The starting design is an 88-residue helical minibinder that lays its second and third helices against a mostly helical surface of a DUF2442 domain-containing protein from a Flavobacteriales bacterium.

Target sequence: MRSSKPGKTTSAKTEGKRPSDPIDRLIIDGGLRIKDVYIRKDLDLLMVVLNNGSTVRSTVSMHRRLKGAKQSVLEQWQLIGGGRGIHWEMLDEDLSLRGFIVDSAMRNAVEELTAPAGRTQRLNPRTTTNPPTG

Starting binder: MSEAFRKLMDAKREALEEAAGNRSPEVQEALGEIGLVHYLLPPVAEVIERLVAGKSPEEQEAALERADRYFGRRFERGKARLERALAQ

Predicted starting complex, target first:
């Protein structure tokens, strides 16, 4: 219950809150913000560049109001909340950095784990973080 | 879930204890990345379970083990970032 300013992405009112939520930890305490956006409808690509130099990939087609828009309209985005979100005035659509992080991480994981060509990734299974053998 | 998930939960708890009280943005970003692994693993596991529901029990278990390895790798990257941030 705490939208406030002209957008949905002002951060001031949650400042004293302990971050039990890892996404709030990234954005609120870590200062992560969207710096730039790259969209290619023909590639079904919606990618945001973050202020720490990393990128987050999404797709145009998973966002109903973007899916039907032509490229020239998709290009007319603007950052809101200082980079906490993206707004398309012509489509009345908002996408939040929080949503990008969660959705892209989910999508990337599922795609990686279900891709037939990626089955033999040649990766060492050192992912259990130093398990003591019993 | 799996034993790998329990080990990840224990490792997350250790990482939080190591970083206790450090409010630097770099430490908080690393902790956020570590926490994101635990935030996403259960819902991703549920999606994978649905996708393999018609397959053999061995195939279903292998798919979940692959998911555990994937998120374990992401956890290790976040932990390495945390270690670098704490060393500053």
């Amino acid at each position: 219950m705490r939208s406030s300013k002209p957008g949905k992405t002002t951060s001031a009112k949650t400042e004293g809150k302990r971050p039990s939520d890892p996404i709030d930890r990234l954005i609120i305490d870590g200062g992560l913000r969207i710096k730039d956006v790259y969209i290619r409808k023909d590639l079904d690509l919606l990618m945001v560049v973050l202020n720490n130099g990393s990128t987050v990939r999404s797709t145009v087609s998973m966002h109903r109001r973007l899916k039907g828009a032509k490229q020239s309209v998709l290009e007319q985005w603007q950052l809101i909340g200082g980079g906490r979100g993206i707004h398309w005035e012509m489509l009345d659509e908002d996408l939040s950095l929080r949503g990008f992080i969660v959705d892209s991480a989910m999508r990337n994981a599922v795609e990686e784990l279900t891709a037939p060509a990626g089955r033999t990734q040649r990766l060492n299974p050192r992912t259990t973080t130093n398990p003591p053998t019993g | 879930m799996s034993e790998a998930f329990r080990k990840l939960m224990d490792a997350k708890r250790e990482a939080l204890e190591e970083a206790a009280g450090n409010r630097s943005p770099e430490v908080q970003e690393a902790l956020g990345e570590i926490g994101l692994v635990h935030y996403l693993l259960p819902p991703v596991a549920e999606v994978i379970e649905r996708l393999v529901a018609g397959k053999s029990p061995e195939e279903q278990e292998a798919a979940l083990e692959r998911a555990d390895r994937y998120f374990g790798r992401r956890f290790e990257r976040g932990k390495a970032r945390l270690e670098r941030a704490l060393a500053q």

Helix 2 begins with polar contacts, binder Q28 hydrogen bonding to target R25 and binder E29 to target N52. Further along, binder L36 and Y39 cover target P22, I23, I101 and V102, and binder L40, P43, V44, V47 and I48 follow the target helix from A105 to L113. From helix 3, binder R66, A67 and Y70 gather around target L113. All structures and outcomes here come from computation, not from experiment. Each round makes one or more swaps in the working design, the best binder so far.

## Round 1: E29Q

Swapping in E29Q is predicted to make a stronger binder. The glutamine keeps the hydrogen bond to target N52, adds one to the backbone of target G30, and packs against target G30 and L32. An amide can donate to a backbone carbonyl where a carboxylate cannot, which probably explains the gain. E29Q joins the working design.

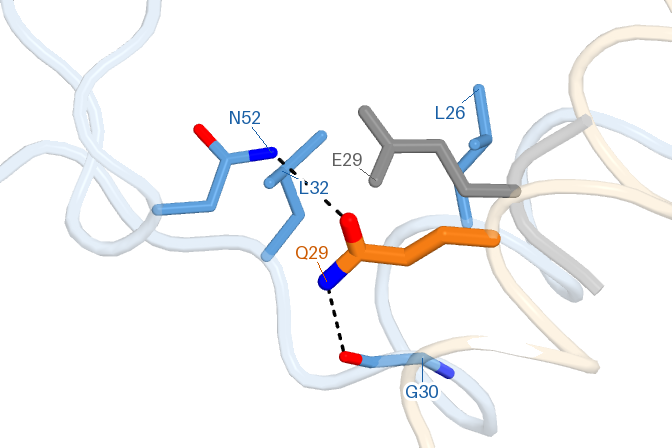
E29Q beside target G30, L32 and N52, with the old side chain gray, the new one orange and target residues blue. These views use one predicted model apiece and draw its polar contacts as dashes; the description keeps to bonds found in a majority of the models.

## Round 2: Y39V

With Y39V on the binder, predicted binding goes down. The tyrosine spans target P22, I23 and V102 from the middle of helix 2, whereas valine reaches only the proline. Valine is hydrophobic but apparently too short for this patch, so Y39 stays.

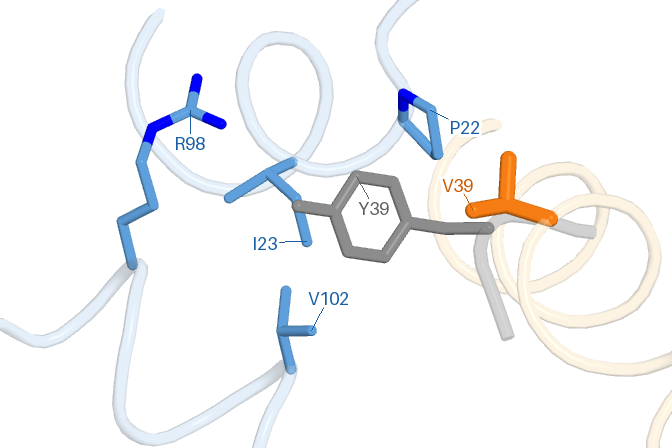
Y39V with target P22, I23, R98 and V102.

## Round 3: Q28Y

For the Q28Y variant, the computed affinity declines sharply. The ring lies against target D29 and G30 and gives up the glutamine's hydrogen bond and packing with target R25. That loss is the likely cost, and a new hydrogen bond from binder Y39 to target R98 does not make up for it.

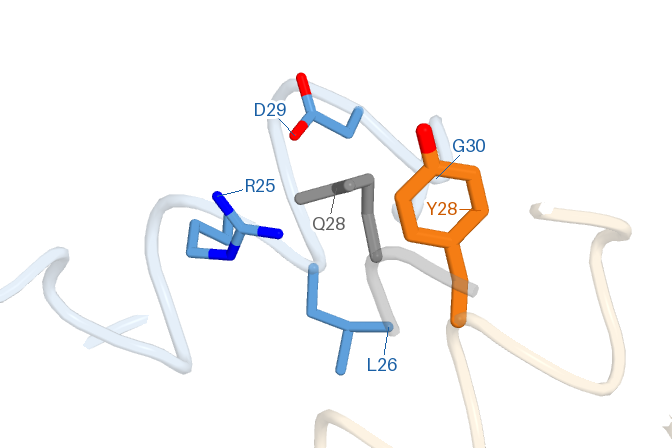
Q28Y with target R25, L26, D29 and G30.

## Round 4: Q28K

Swapping in Q28K is expected to weaken binding. Lysine still touches target D29, but it cannot accept a hydrogen bond from target R25 and may repel it. Binder L31 also loses that arginine, and binder Y39 comes off target I23. The working design keeps Q28.

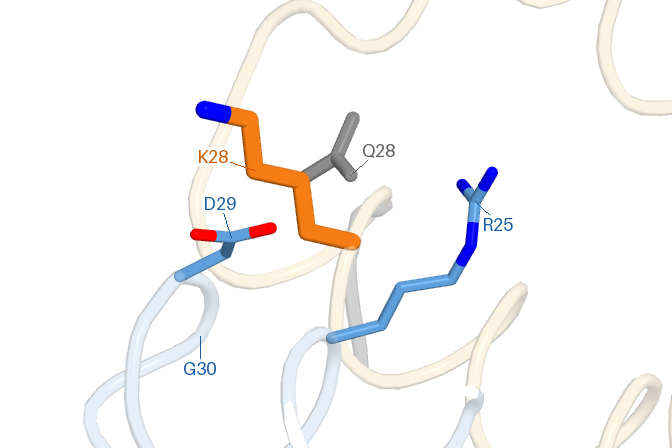
Q28K near target R25, D29 and G30, with the old binder laid onto the new pose.

## Round 5: F71D

F71D on the binder sends predicted binding far down. This helix 3 phenylalanine only grazes target A109 and L113, yet with aspartate the binder cannot be placed reliably, so there are no new contacts to read. A charge beside the hydrophobic face may disturb the interface or the binder's own packing.

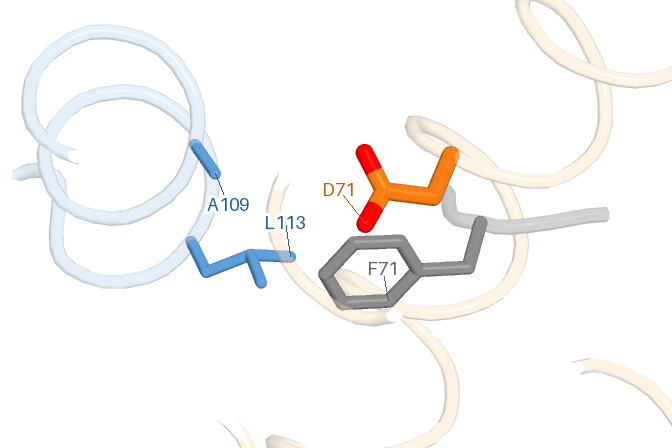
F71D near target A109 and L113, with the variant laid onto the earlier design's pose.

## Round 6: Y39V and R81S

For the Y39V and R81S variant, modelled affinity falls steeply. Valine again holds target P22 while losing I23 and V102. Binder position 81, in helix 3, has no lasting target contact as arginine or serine, so the contacts do not explain why the pair fares worse than Y39V alone.

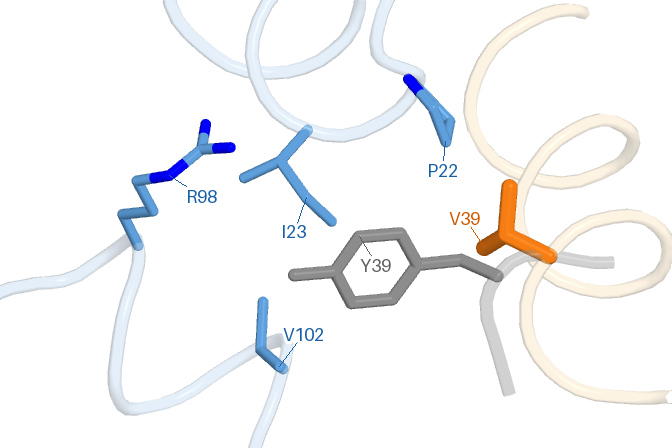
Y39V among target P22, I23, R98 and V102.

## Round 7: Q28Y and G35A

Swapping in Q28Y and G35A leaves a much weaker predicted binder. Tyrosine again forfeits the bond to target R25, while the alanine methyl settles on target P22, which glycine only brushed. The binder shifts, its Q29 no longer packing against target G30 nor its L31 against target R25. The added methyl brings no rescue.

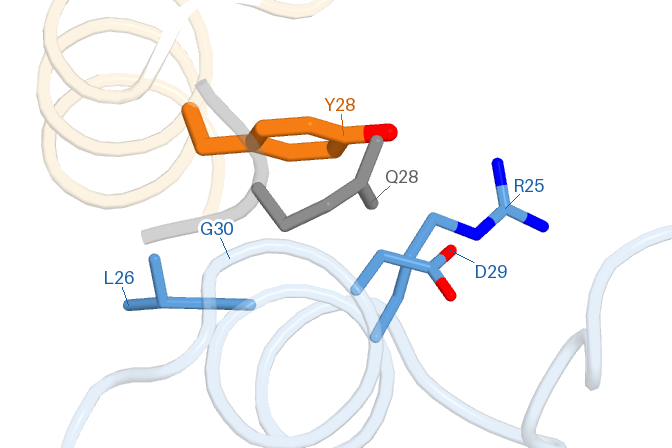
Q28Y beside target R25, L26, D29 and G30.

## Round 8: Q28Y and G32A

With Q28Y and G32A, computed binding is down against the working design. The ring now lies along target R25, L26, D29 and G30, though without the hydrogen bond, and alanine presses on target L26 where glycine scarcely reached. The pose moves, and binder Q29 loses its bond to the target G30 backbone. Extra packing seems a poor trade for these polar contacts.

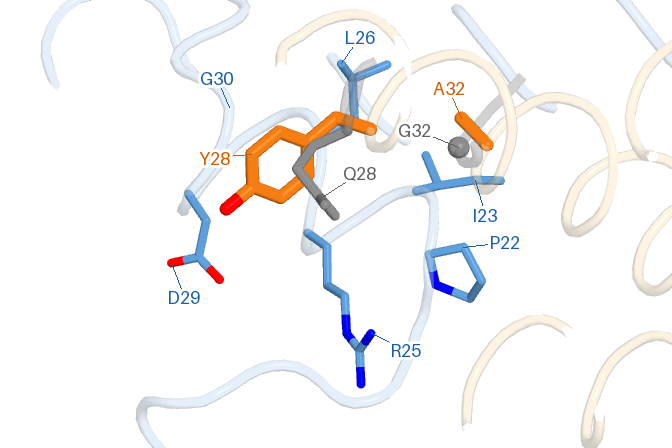
Q28Y and G32A with target R25, L26, D29 and G30.

## Round 9: G32Y and L36F

For the G32Y and L36F variant, predicted affinity drops heavily. Binder G32 sits just against target P22, R25 and L26, and binder L36 rests on target I23 and A105. With aromatic rings at both sites, no trustworthy pose emerges. Crowding is plausible, though neither swap can be blamed alone.

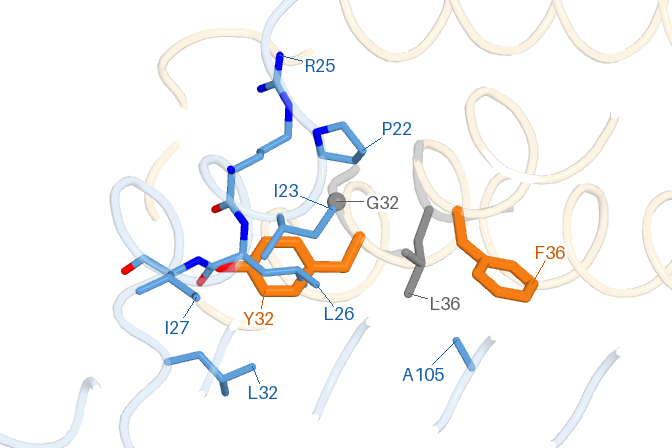
G32Y and L36F near target P22, I23, L26 and A105, with the variant laid onto the earlier design's pose.

## Round 10: E33W

Swapping in E33W is predicted to leave an about equally good binder. The helix 2 glutamate hardly meets target L26, whereas tryptophan reaches target P132 and T133 and hydrogen bonds to the proline's backbone. These residues lie near the end of the chain and may be too mobile to offer much. The swap is not kept.

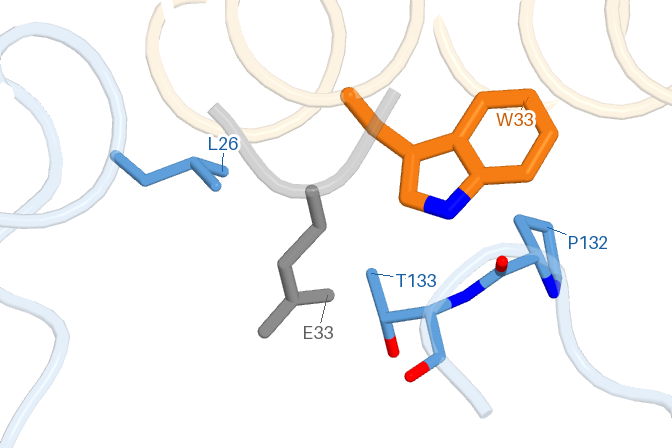
E33W with target L26, P132 and T133.

## Round 11: R77E and R81S

With R77E and R81S on the binder, predicted binding goes up. Neither helix 3 position contacts the target consistently, before or after. The pose adjusts, with binder V44 gaining target A109 and binder L51 losing target T114, but this does not clearly explain the gain. Reduced positive charge might suit an arginine-rich target, though neither swap earns the credit alone. Both join E29Q in the working design.

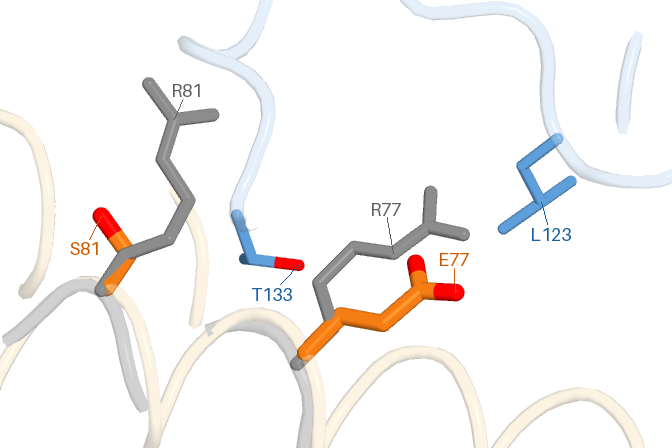
R77E and R81S with target L123 and T133, the old binder laid onto the new pose.

## Round 12: G32A

For the G32A variant, computed affinity declines sharply. The new methyl meets target L26 and the binder shifts, breaking the hydrogen bonds from its Q28 to target R25 and from its Q29 to target G30. Glycine probably lets helix 2 come close enough to make those bonds, which would also fit rounds 8 and 9.

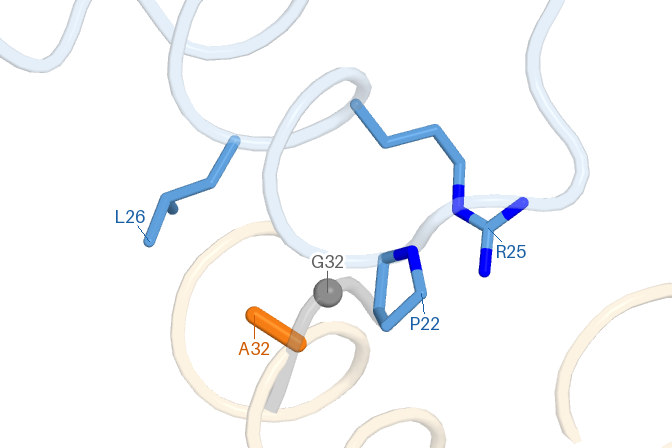
G32A facing target P22, R25 and L26.

## Round 13: L36I and Y39V

Swapping in L36I and Y39V is expected to weaken binding greatly. Isoleucine adds target P22 and L26 to the leucine's contact with I23, but valine loses the tyrosine's hold on target I23. In the altered pose, binder R66 also loses a hydrogen bond to the backbone of target E112. Broader contact at binder position 36 does not appear to replace the ring.

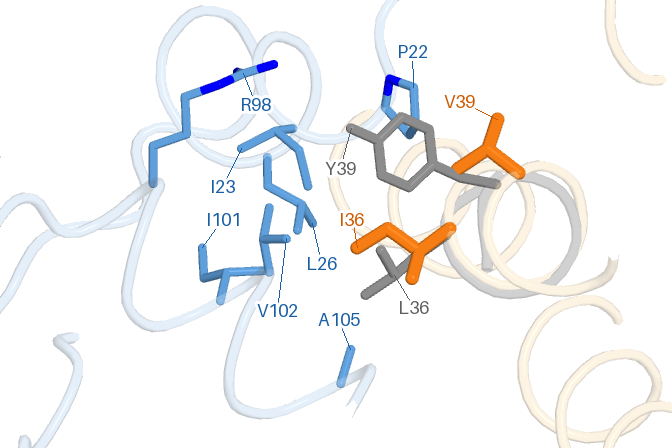
L36I and Y39V with target P22, I23, L26 and V102.

## Round 14: Y39V

Y39V alone, now on the updated working design, takes predicted binding far down. Valine keeps target P22 and loses I23, the pose shifts, and binder R66 loses its bond to the target L113 backbone. This swap is thus enough for a large loss without L36I.

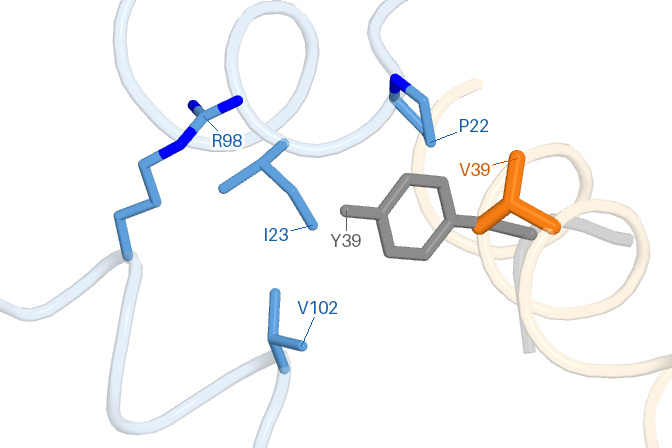
Y39V against target P22, I23, R98 and V102.

## Round 15: L36I and L40V

For the L36I and L40V variant, modelled affinity declines. Isoleucine keeps target I23 and adds I101, while valine retains the leucine's partners, target A105 and M106. The shifted pose even gains a salt bridge from binder E17 to target R25, so the contacts do not account for the loss. Both new residues are beta-branched and may suit a helix less well than leucine.

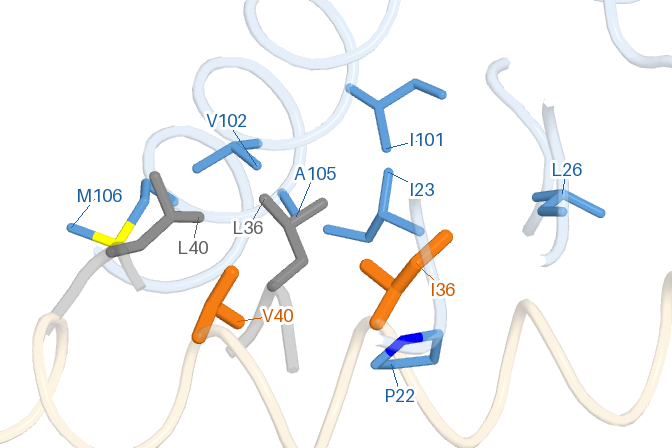
L36I and L40V with target I23, I101, A105 and M106.

## Round 16: Q28Y

Swapping Q28Y into the current working design again gives a much weaker predicted binder. Tyrosine keeps contact with target D29 but lacks the hydrogen bond to target R25, and binder L31 slips off that arginine as the pose moves. Every replacement tried at binder position 28 loses this bond, which argues that it matters.

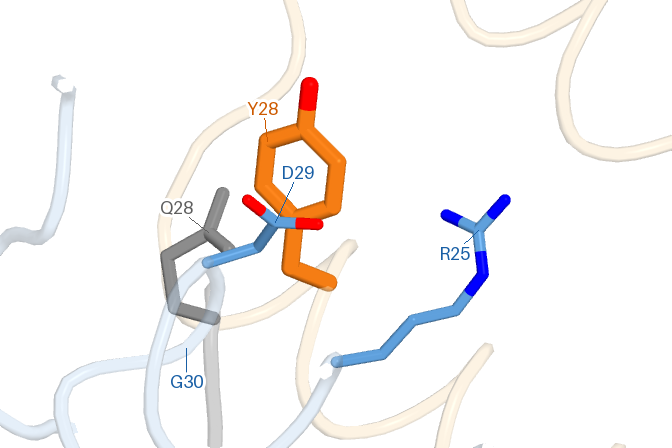
Q28Y near target R25, D29 and G30.

## Round 17: L16E and E61R

With L16E and E61R on the binder, computed binding is about flat. In helix 1, glutamate turns the leucine's glancing contact with target R25 into a salt bridge, while binder position 61 in helix 3 has no persistent contact either way. The bridge may merely repay the cost of shedding water, or the swaps may offset each other. Neither is kept.

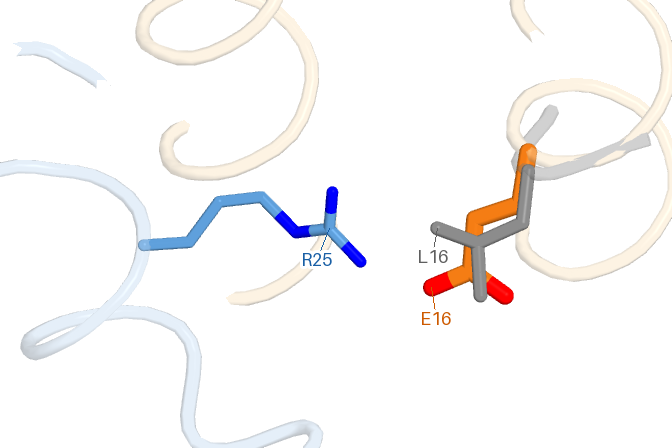
L16E beside target R25.

## Round 18: Y39D

For the Y39D variant, predicted affinity falls steeply. Aspartate touches target P22 but loses I23, and in the shifted pose binder R66 loses its bonds to the backbone of target E112 and A115. Like valine, it seems too short, and it also brings a charge to a nonpolar patch.

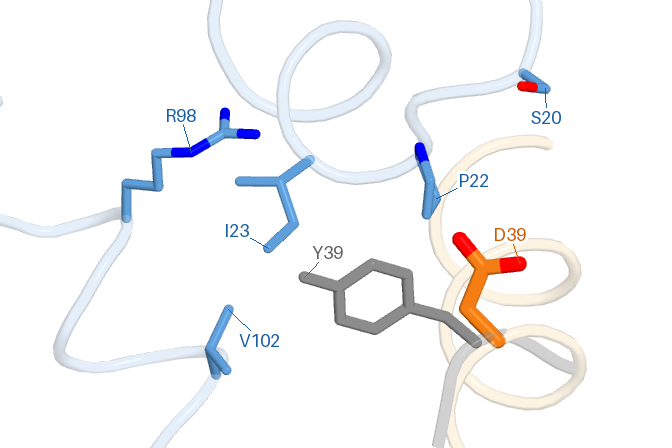
Y39D with target P22, I23, R98 and V102.

## The final design and what the target wants

The best design carries E29Q, R77E and R81S. It is predicted to bind far better than the start, with a confidently modelled interface.

Final binder: MSEAFRKLMDAKREALEEAAGNRSPEVQQALGEIGLVHYLLPPVAEVIERLVAGKSPEEQEAALERADRYFGRRFEEGKASLERALAQ

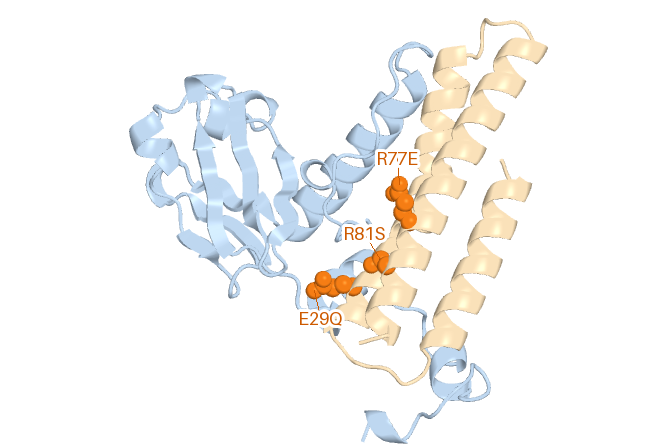
The whole final complex, with the target pale blue, the binder pale orange and the side chains changed by E29Q, R77E and R81S as orange spheres.

The predictions favor neutral amides early in helix 2, with binder Q28 bonding to target R25 and binder Q29 to target N52 and the G30 backbone. They favor glycine at binder position 32, where even a methyl appears to displace the helix, and tyrosine at 39 to span target P22 and I23.

Beyond these runs a hydrophobic stripe, with binder L36 on target I23 and binder L40, P43, V44, V47 and I48 along target A105 to L113. Helix 3 completes the interface: binder A67 and Y70 lie against target L113, binder R66 bonds to the nearby target backbone, and binder R73 forms a salt bridge with target E112. Most of these positions go unvaried, so their roles rest on the modelled structure. Binder F71 is favored over aspartate despite its light contact, and away from the interface binder E77 and S81 together are favored over the arginines.

The predictions disfavor tyrosine or lysine at binder position 28, added bulk at 32, short side chains at 39, and paired beta-branched residues at 36 and 40. New contacts at the rim bring no clear predicted gain, and added packing does not compensate for losing the hydrogen bonds to target R25 and G30.